A minibinder against a SulP family sulfate permease

A glutamate on a strand of the target, beside a patch of leucine, valine and glycine, marked this site on a SulP family sulfate permease from Pseudomonadota. The binder was a small, mostly helical protein of 86 residues. All structures and outcomes here were computed, by assessing the interface in predicted complexes, and none was measured.

Target sequence, possibly one domain of the protein: MISESAVAGFRKGGLSAERSEALALPHWNDEDWTQLFRFTTTRKIAAGDALIRRGEPDRTLYFVLQGGLEVITHSEDGLTMGRAALVGPGSALGELAFFDGGPRSASAWAVDDCQVAAMTPDLYSAFEHSAPSLARELLFALGRILAIRLRKSNKKFGV

Starting binder: SILEKLIKKVEEIENAKSSEKFVNIYLRFREVRDEIRERIKKTKDEEEKKKLKKLLRKLFKIALKKKQEAANNDDEDDEAFLFVFV

Backbone model:
Amino acid sequence: MISESAVAGFRKGGLSAERSEALALPHWNDEDWTQLFRFTTTRKIAAGDALIRRGEPDRTLYFVLQGGLEVITHSEDGLTMGRAALVGPGSALGELAFFDGGPRSASAWAVDDCQVAAMTPDLYSAFEHSAPSLARELLFALGRILAIRLRKSNKKFGV
Amino acid sequence: SILEKLIKKVEEIENAKSSEKFVNIYLRFREVRDEIRERIKKTKDEEEKKKLKKLLRKLFKIALKKKQEAANNDDEDDEAFLFVFV
Repeated sequence: MISESAVAGFRKGGLSAERSEALALPHWNDEDWTQLFRFTTTRKIAAGDALIRRGEPDRTLYFVLQGGLEVITHSEDGLTMGRAALVGPGSALGELAFFDGGPRSASAWAVDDCQVAAMTPDLYSAFEHSAPSLARELLFALGRILAIRLRKSNKKFGV
Repeated sequence: SILEKLIKKVEEIENAKSSEKFVNIYLRFREVRDEIRERIKKTKDEEEKKKLKKLLRKLFKIALKKKQEAANNDDEDDEAFLFVFV
């Protein structure tokens, strides 16, 4: 079970994160967040290690609790870095594969020692069963993140 | 010392002019990050290692703050467009 201090850290990080990429659920109270995090498992990632590797079939959704990650896309040939983003506490990662079941579209590397909460599709289903209204709100918030990231991707590549 | 040199490099990123493009700040962040990580791997001094890990966390927070400052300008849609030579 995730600690109260880790939940507080996630929420505090969301207030200080770039508004366009934070997981925005401003009406959720402490209990709502606690309910979400009951359906996650905590993982620690050492600085320099990968949380997400491009091409892998993993559908796990991650909530960043502590530390920072660098998300790296590659050019079409996979030899050059196409786009990089910094993701800190209060945001989510891995939403694309979580939604569509496809292989990971980018890699995510820990900048410093990180802690994340991991939600598999099975854990999401359990969360949805337990708190269906919160689960719907979570999906909408993840959709917002996806839309923002898609618009930034389109702008940089002129499509 | 190596630690003192790395602290200075982090401070230089923190003190980057507000007019500097985030992509340039980001490239310097990556260089210093790699130097700190390499020192963490090599040092046998546990106290130095703890200080280096704290410095690395501070470096990330500085870079994230600089990213947020760039995003709050009228060119919010010009978030870091990074070129990495490979």

At the outset, the binder's second helix surrounded that glutamate, Glu70, with Tyr26, Arg30 and Arg33. Binder Phe29 and Phe60 lay on target Leu86 and Val111, while Lys53 and Arg57 of the third helix paired with target Asp113 and Asp112. Each step changed the binder and was compared with the parent, the best design up to that point.

Step 1. L64Y/F85P was expected to be a stronger binder and became the parent. In the third helix, Leu64 had only grazed the target, whereas Tyr64 lay across target Leu86, Val87 and Gly88 and hydrogen-bonded to the Gly88 backbone. Glycine leaves room for a ring to approach the main chain. In the binder's tail, Phe85 had lacked a steady partner, but Pro85 met target Arg149 and made a backbone hydrogen bond to Ser105. Either change could have supplied the gain.

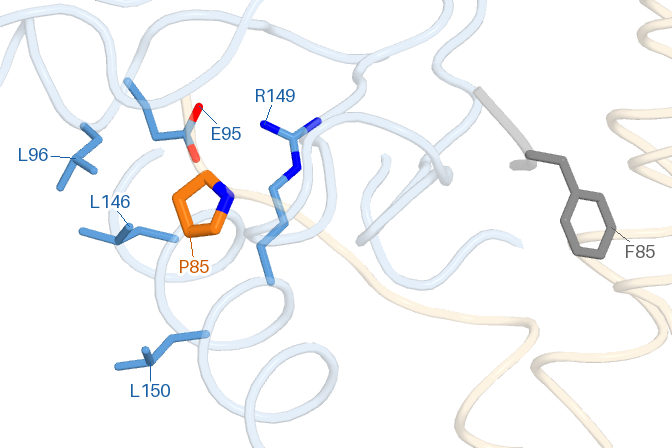
F85P near target Leu96, Leu146 and Arg149, with the old binder laid onto the new pose, the old side chain gray, the new one orange and target residues blue. Throughout, dashed lines are the polar contacts of just the one model drawn; a bond that most other predictions lack is treated as absent in the text.

Step 2. K67Q also gave an expected stronger binder and was carried forward. Lys67, in the third helix, had formed a salt bridge with target Glu21 and a hydrogen bond to the Leu86 backbone. Gln67 gave up the bridge, kept the hydrogen bond and added packing against Leu86. A neutral amide probably cost less to shelter beside a leucine than a charged amine did.

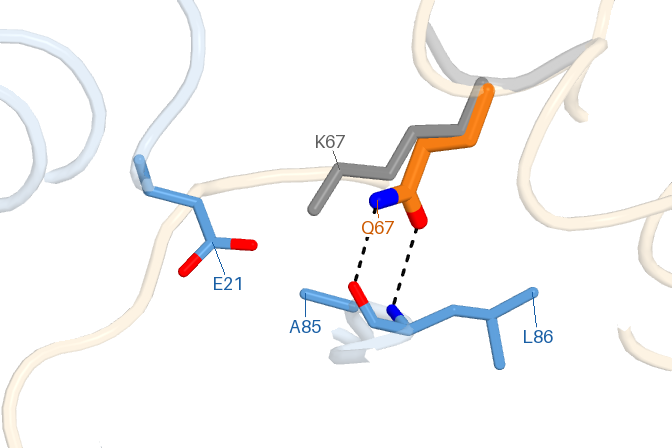
K67Q with target Glu21, Ala85 and Leu86.

Step 3. K53R/V84W left expected binding about the same, and the parent stayed. Arg53 reproduced the lysine's salt bridge to target Asp113. In the tail's short strand, Trp84 kept the valine's contact with target Thr73 and reached Arg83 and Ser153 as well, to no net benefit.

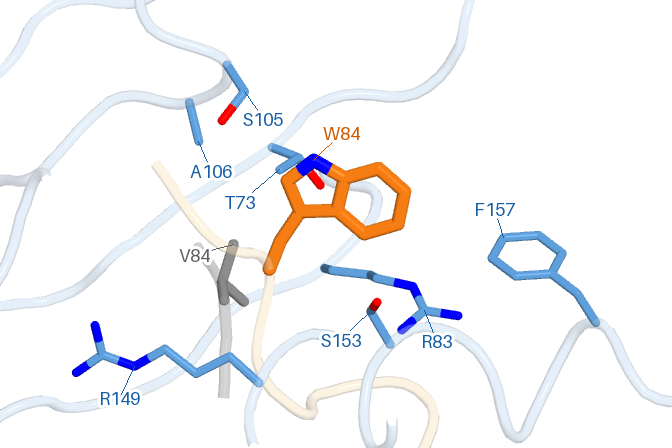
V84W with target Thr73, Arg83 and Ser153.

Step 4. A80E made no appreciable difference to predicted binding and was not kept. Ala80, in the binder's fourth helix, had skimmed target Ala84, and Glu80 merely skimmed Gly82 and Arg83, forming no salt bridge with the arginine.

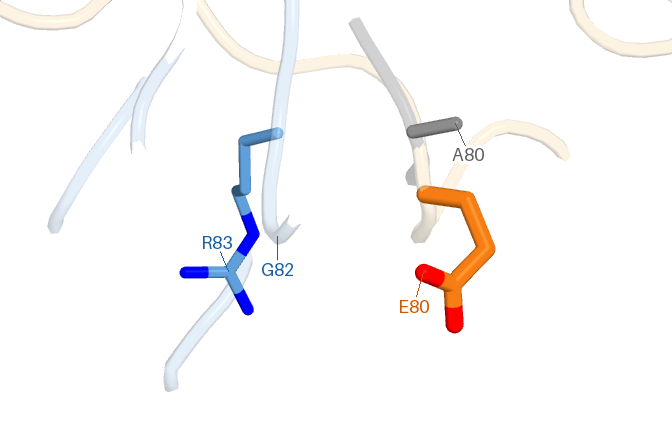
A80E beside target Gly82 and Arg83.

Step 5. A63L/A80V was expected to be a far weaker binder and was discarded. Leu63, in the third helix, pressed on target Leu86, which the alanine had hardly reached, but binder Tyr26 and Phe29 both lost their packing on that residue. Val80 remained marginal, brushing target Arg83. The larger residue at 63 may have crowded out better partners, although it was never tested alone.

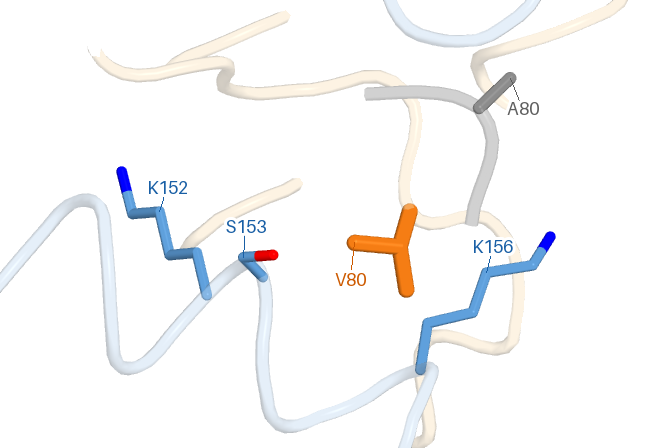
A80V near target Lys152, Ser153 and Lys156, with the old binder laid onto the new pose.

Step 6. With Q67I/P85E, a far weaker binder was again expected, and the parent stood. The complex could not be placed reliably, so the new contacts were unknown. Isoleucine could not offer the side-chain hydrogen bond that Gln67 made to target Leu86, and glutamate brought a charge where Pro85 had rested against target Leu96, Leu146 and Arg149. Either might have unsettled the pose.

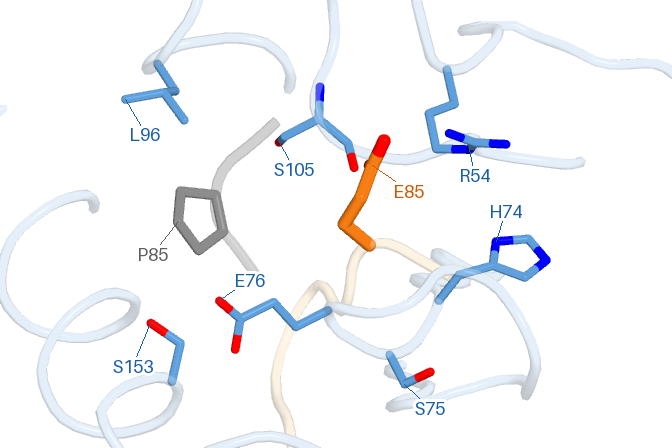
P85E near target Arg54, Leu96 and Ser105, with the variant laid onto the earlier design's pose.

Step 7. Expected binding hardly moved with E79Y, which was set aside. Glu79, in the fourth helix, had glanced off target Lys155 and Val159, and Tyr79 came only as far as the edge of Lys152. The position seemed too peripheral for its chemistry to matter much.

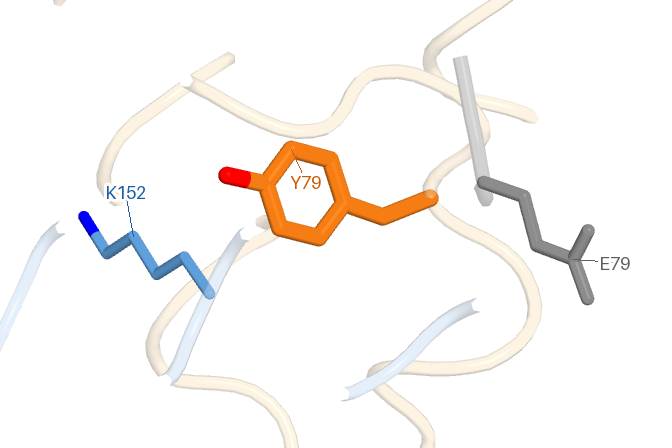
E79Y beside target Lys152, with the old binder laid onto the new pose.

Step 8. R57K/P85I was expected to bind about as well as the parent and did not replace it. Lys57 preserved the salt bridge to target Asp112 but lacked the arginine's packing on Gln66 and its hydrogen bond to the Asp113 backbone. Ile85 kept the proline's contacts and added target Leu150. Both substitutions may have been tolerated, or their effects may have cancelled.

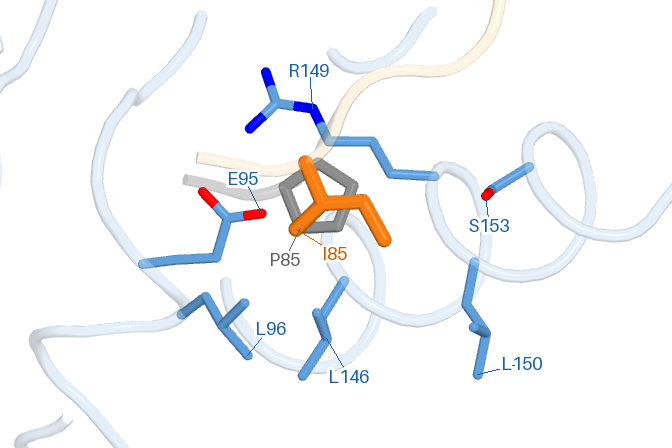
P85I with target Leu96, Leu146, Arg149 and Leu150.

Step 9. F60I/F83H produced an expected far weaker binder and was dropped. Phe60, in the third helix, had spanned target Gly68, Leu86, Gly88 and Val111, while Ile60 reached only Val111 and Asp112. Nearby, binder Tyr64 lost its packing on target Val87 and Gly88. In the tail, His83 added a hydrogen bond to target Glu21 and exchanged the phenylalanine's contact with Lys152 for Ala85. The likelier cause was that a short, branched side chain could not cover the flat glycine patch.

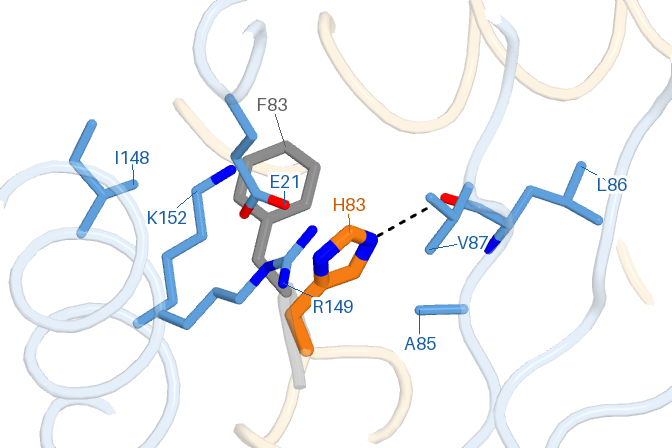
F83H with target Glu21, Ala85, Arg149 and Lys152.

Step 10. R37Q/D78A was expected to be a stronger binder and became the new parent. Gln37, in the second helix, retained the arginine's hydrogen bonds to the backbone of target Ala110 and Val111 and added packing on Ala47. As at position 67, an amide appeared to satisfy the main chain without needing a charge. Neither Asp78 nor Ala78 touched the target steadily, but alanine could have helped indirectly by favoring the fourth helix, so the credit could not be assigned.

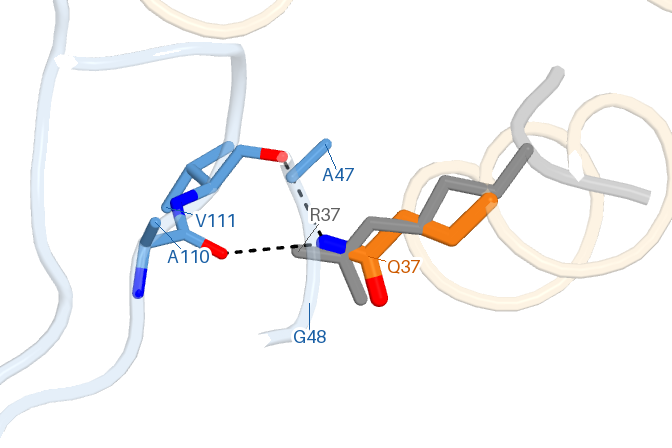
R37Q with target Ala47, Ala110 and Val111.

Step 11. Q67F/F81Q was on a par with the parent in expected binding and went no further. Phe67 traded the hydrogen bond to target Leu86 for packing across Ala85 and Leu86, which suggested that a ring could make up for the lost bond. In the binder's loop, Gln81 gave up only the phenylalanine's faint contacts with target Ala84 and Ala85.

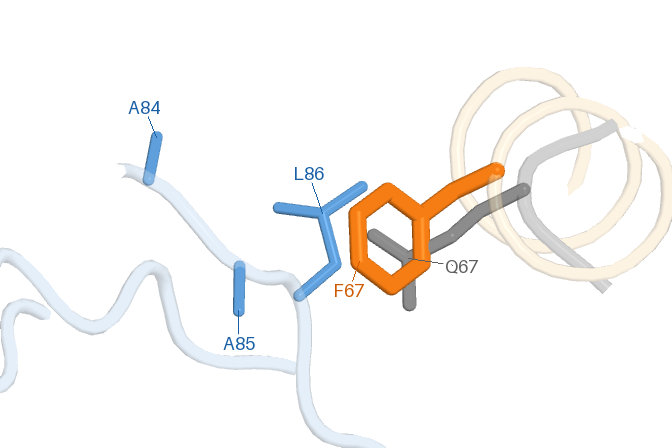
Q67F with target Ala84, Ala85 and Leu86.

Step 12. A far weaker binder was expected from F60Y/Q67E, and neither change was kept. Tyr60 hydrogen-bonded to the backbone of target Val87 and Gly88 but lost the phenylalanine's packing on Leu86 and Gly88. The pose shifted, and binder Tyr64 lost its hold on Val87 and Gly88, perhaps displaced by the added hydroxyl. Glu67 only brushed target Ala85 and Leu86, plausibly because a carboxylate cannot donate a hydrogen bond as glutamine does.

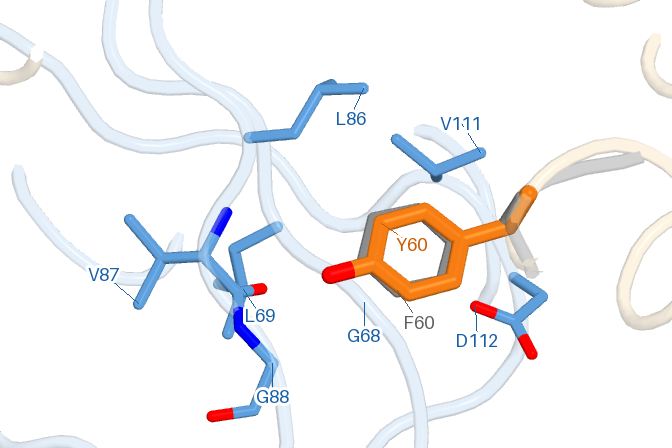
F60Y with target Gly68, Leu86, Val87, Gly88 and Val111.

Step 13. F29M/F60H was expected to be a weaker binder, leaving the parent in place. Met29 still touched target Leu86 but no longer reached Val111. His60 kept three of the phenylalanine's partners and lost target Gly88, to which binder Tyr64 also ceased to hydrogen-bond. Together the changes seemed to thin the nonpolar cover over the middle of the site.

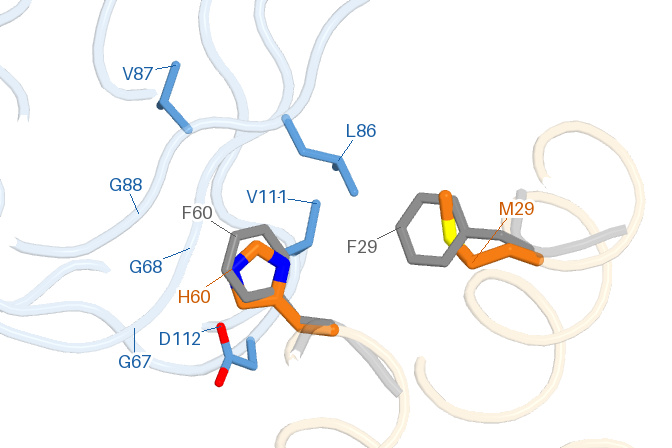
F60H and F29M with target Gly68, Leu86, Gly88 and Val111.

Step 14. F81L/L82A had little effect on expected binding and was not adopted. Leu81 touched target Ala84 and Ala85 as lightly as the phenylalanine had. Leu82 had paired backbone to backbone with target Ala84, whereas Ala82 lay against Lys152, suggesting that the tail could settle in more than one way.

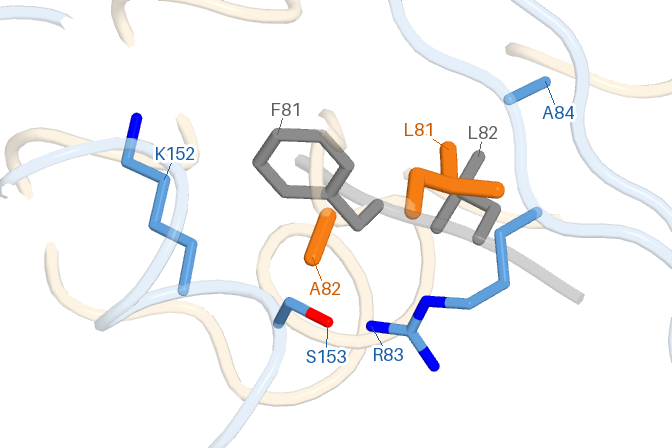
F81L/L82A near target Arg83, Ala84 and Lys152, with the old binder laid onto the new pose.

Step 15. For R33I/K53H the expectation was a weaker binder, and the parent was retained. Ile33 stayed on target Val111 but could not make the arginine's salt bridge to Glu70, and binder Phe29 slipped off Val111. His53 hydrogen-bonded to target Asp112 in place of the lysine's salt bridge to Asp113. The loss of these two charge pairs was a plausible explanation.

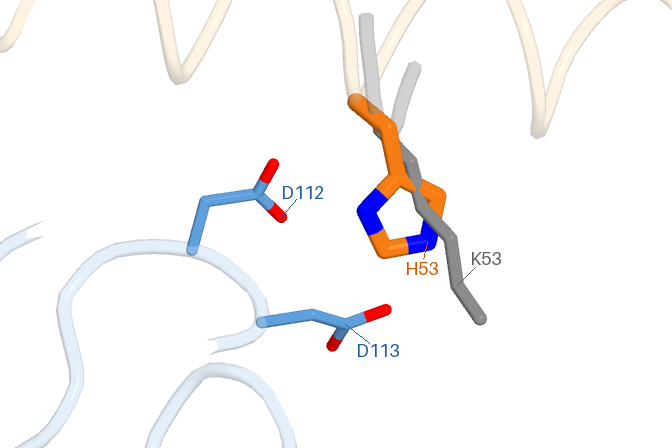
K53H with target Asp112 and Asp113.

The best design was the parent from step 10, carrying R37Q/L64Y/K67Q/D78A/F85P. It was expected to be a far stronger binder than the starting design, and its interface was predicted with confidence.

Final binder: SILEKLIKKVEEIENAKSSEKFVNIYLRFREVRDEIQERIKKTKDEEEKKKLKKLLRKLFKIAYKKQQEAANNDDEDAEAFLFVPV

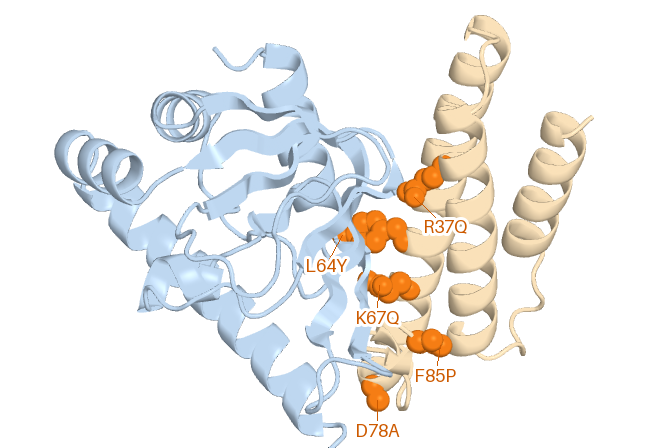
The whole final complex, with the target pale blue, the binder pale orange and the side chains that differ from the start shown as orange spheres.

The predictions favored a nonpolar, aromatic center. Binder Phe29 and Phe60 covered target Leu86 and Val111, and Tyr64 extended that cover to Val87 and Gly88. Around it they favored neutral hydrogen-bond donors facing the target's backbone, Gln37 at Ala110 and Val111 and Gln67 at Leu86, though a variant with Phe67 held level. Positive charge suited the acidic residues: binder Arg30 and Arg33, joined by Tyr26, at target Glu70, and lysine or arginine at 53 and 57 opposite Asp113 and Asp112.

The binder's tail paired with target Gly82 and Ala84 through its backbone in the final model, but its placement varied, with Pro85 now on target Met81, and it tolerated many side chains. The predictions argued against replacing Phe60, enlarging Ala63, putting isoleucine or glutamate at 67 or glutamate at 85, and removing Phe29 or the charges at 33 and 53. Each of those cautions came from a pair of changes, so none was established alone.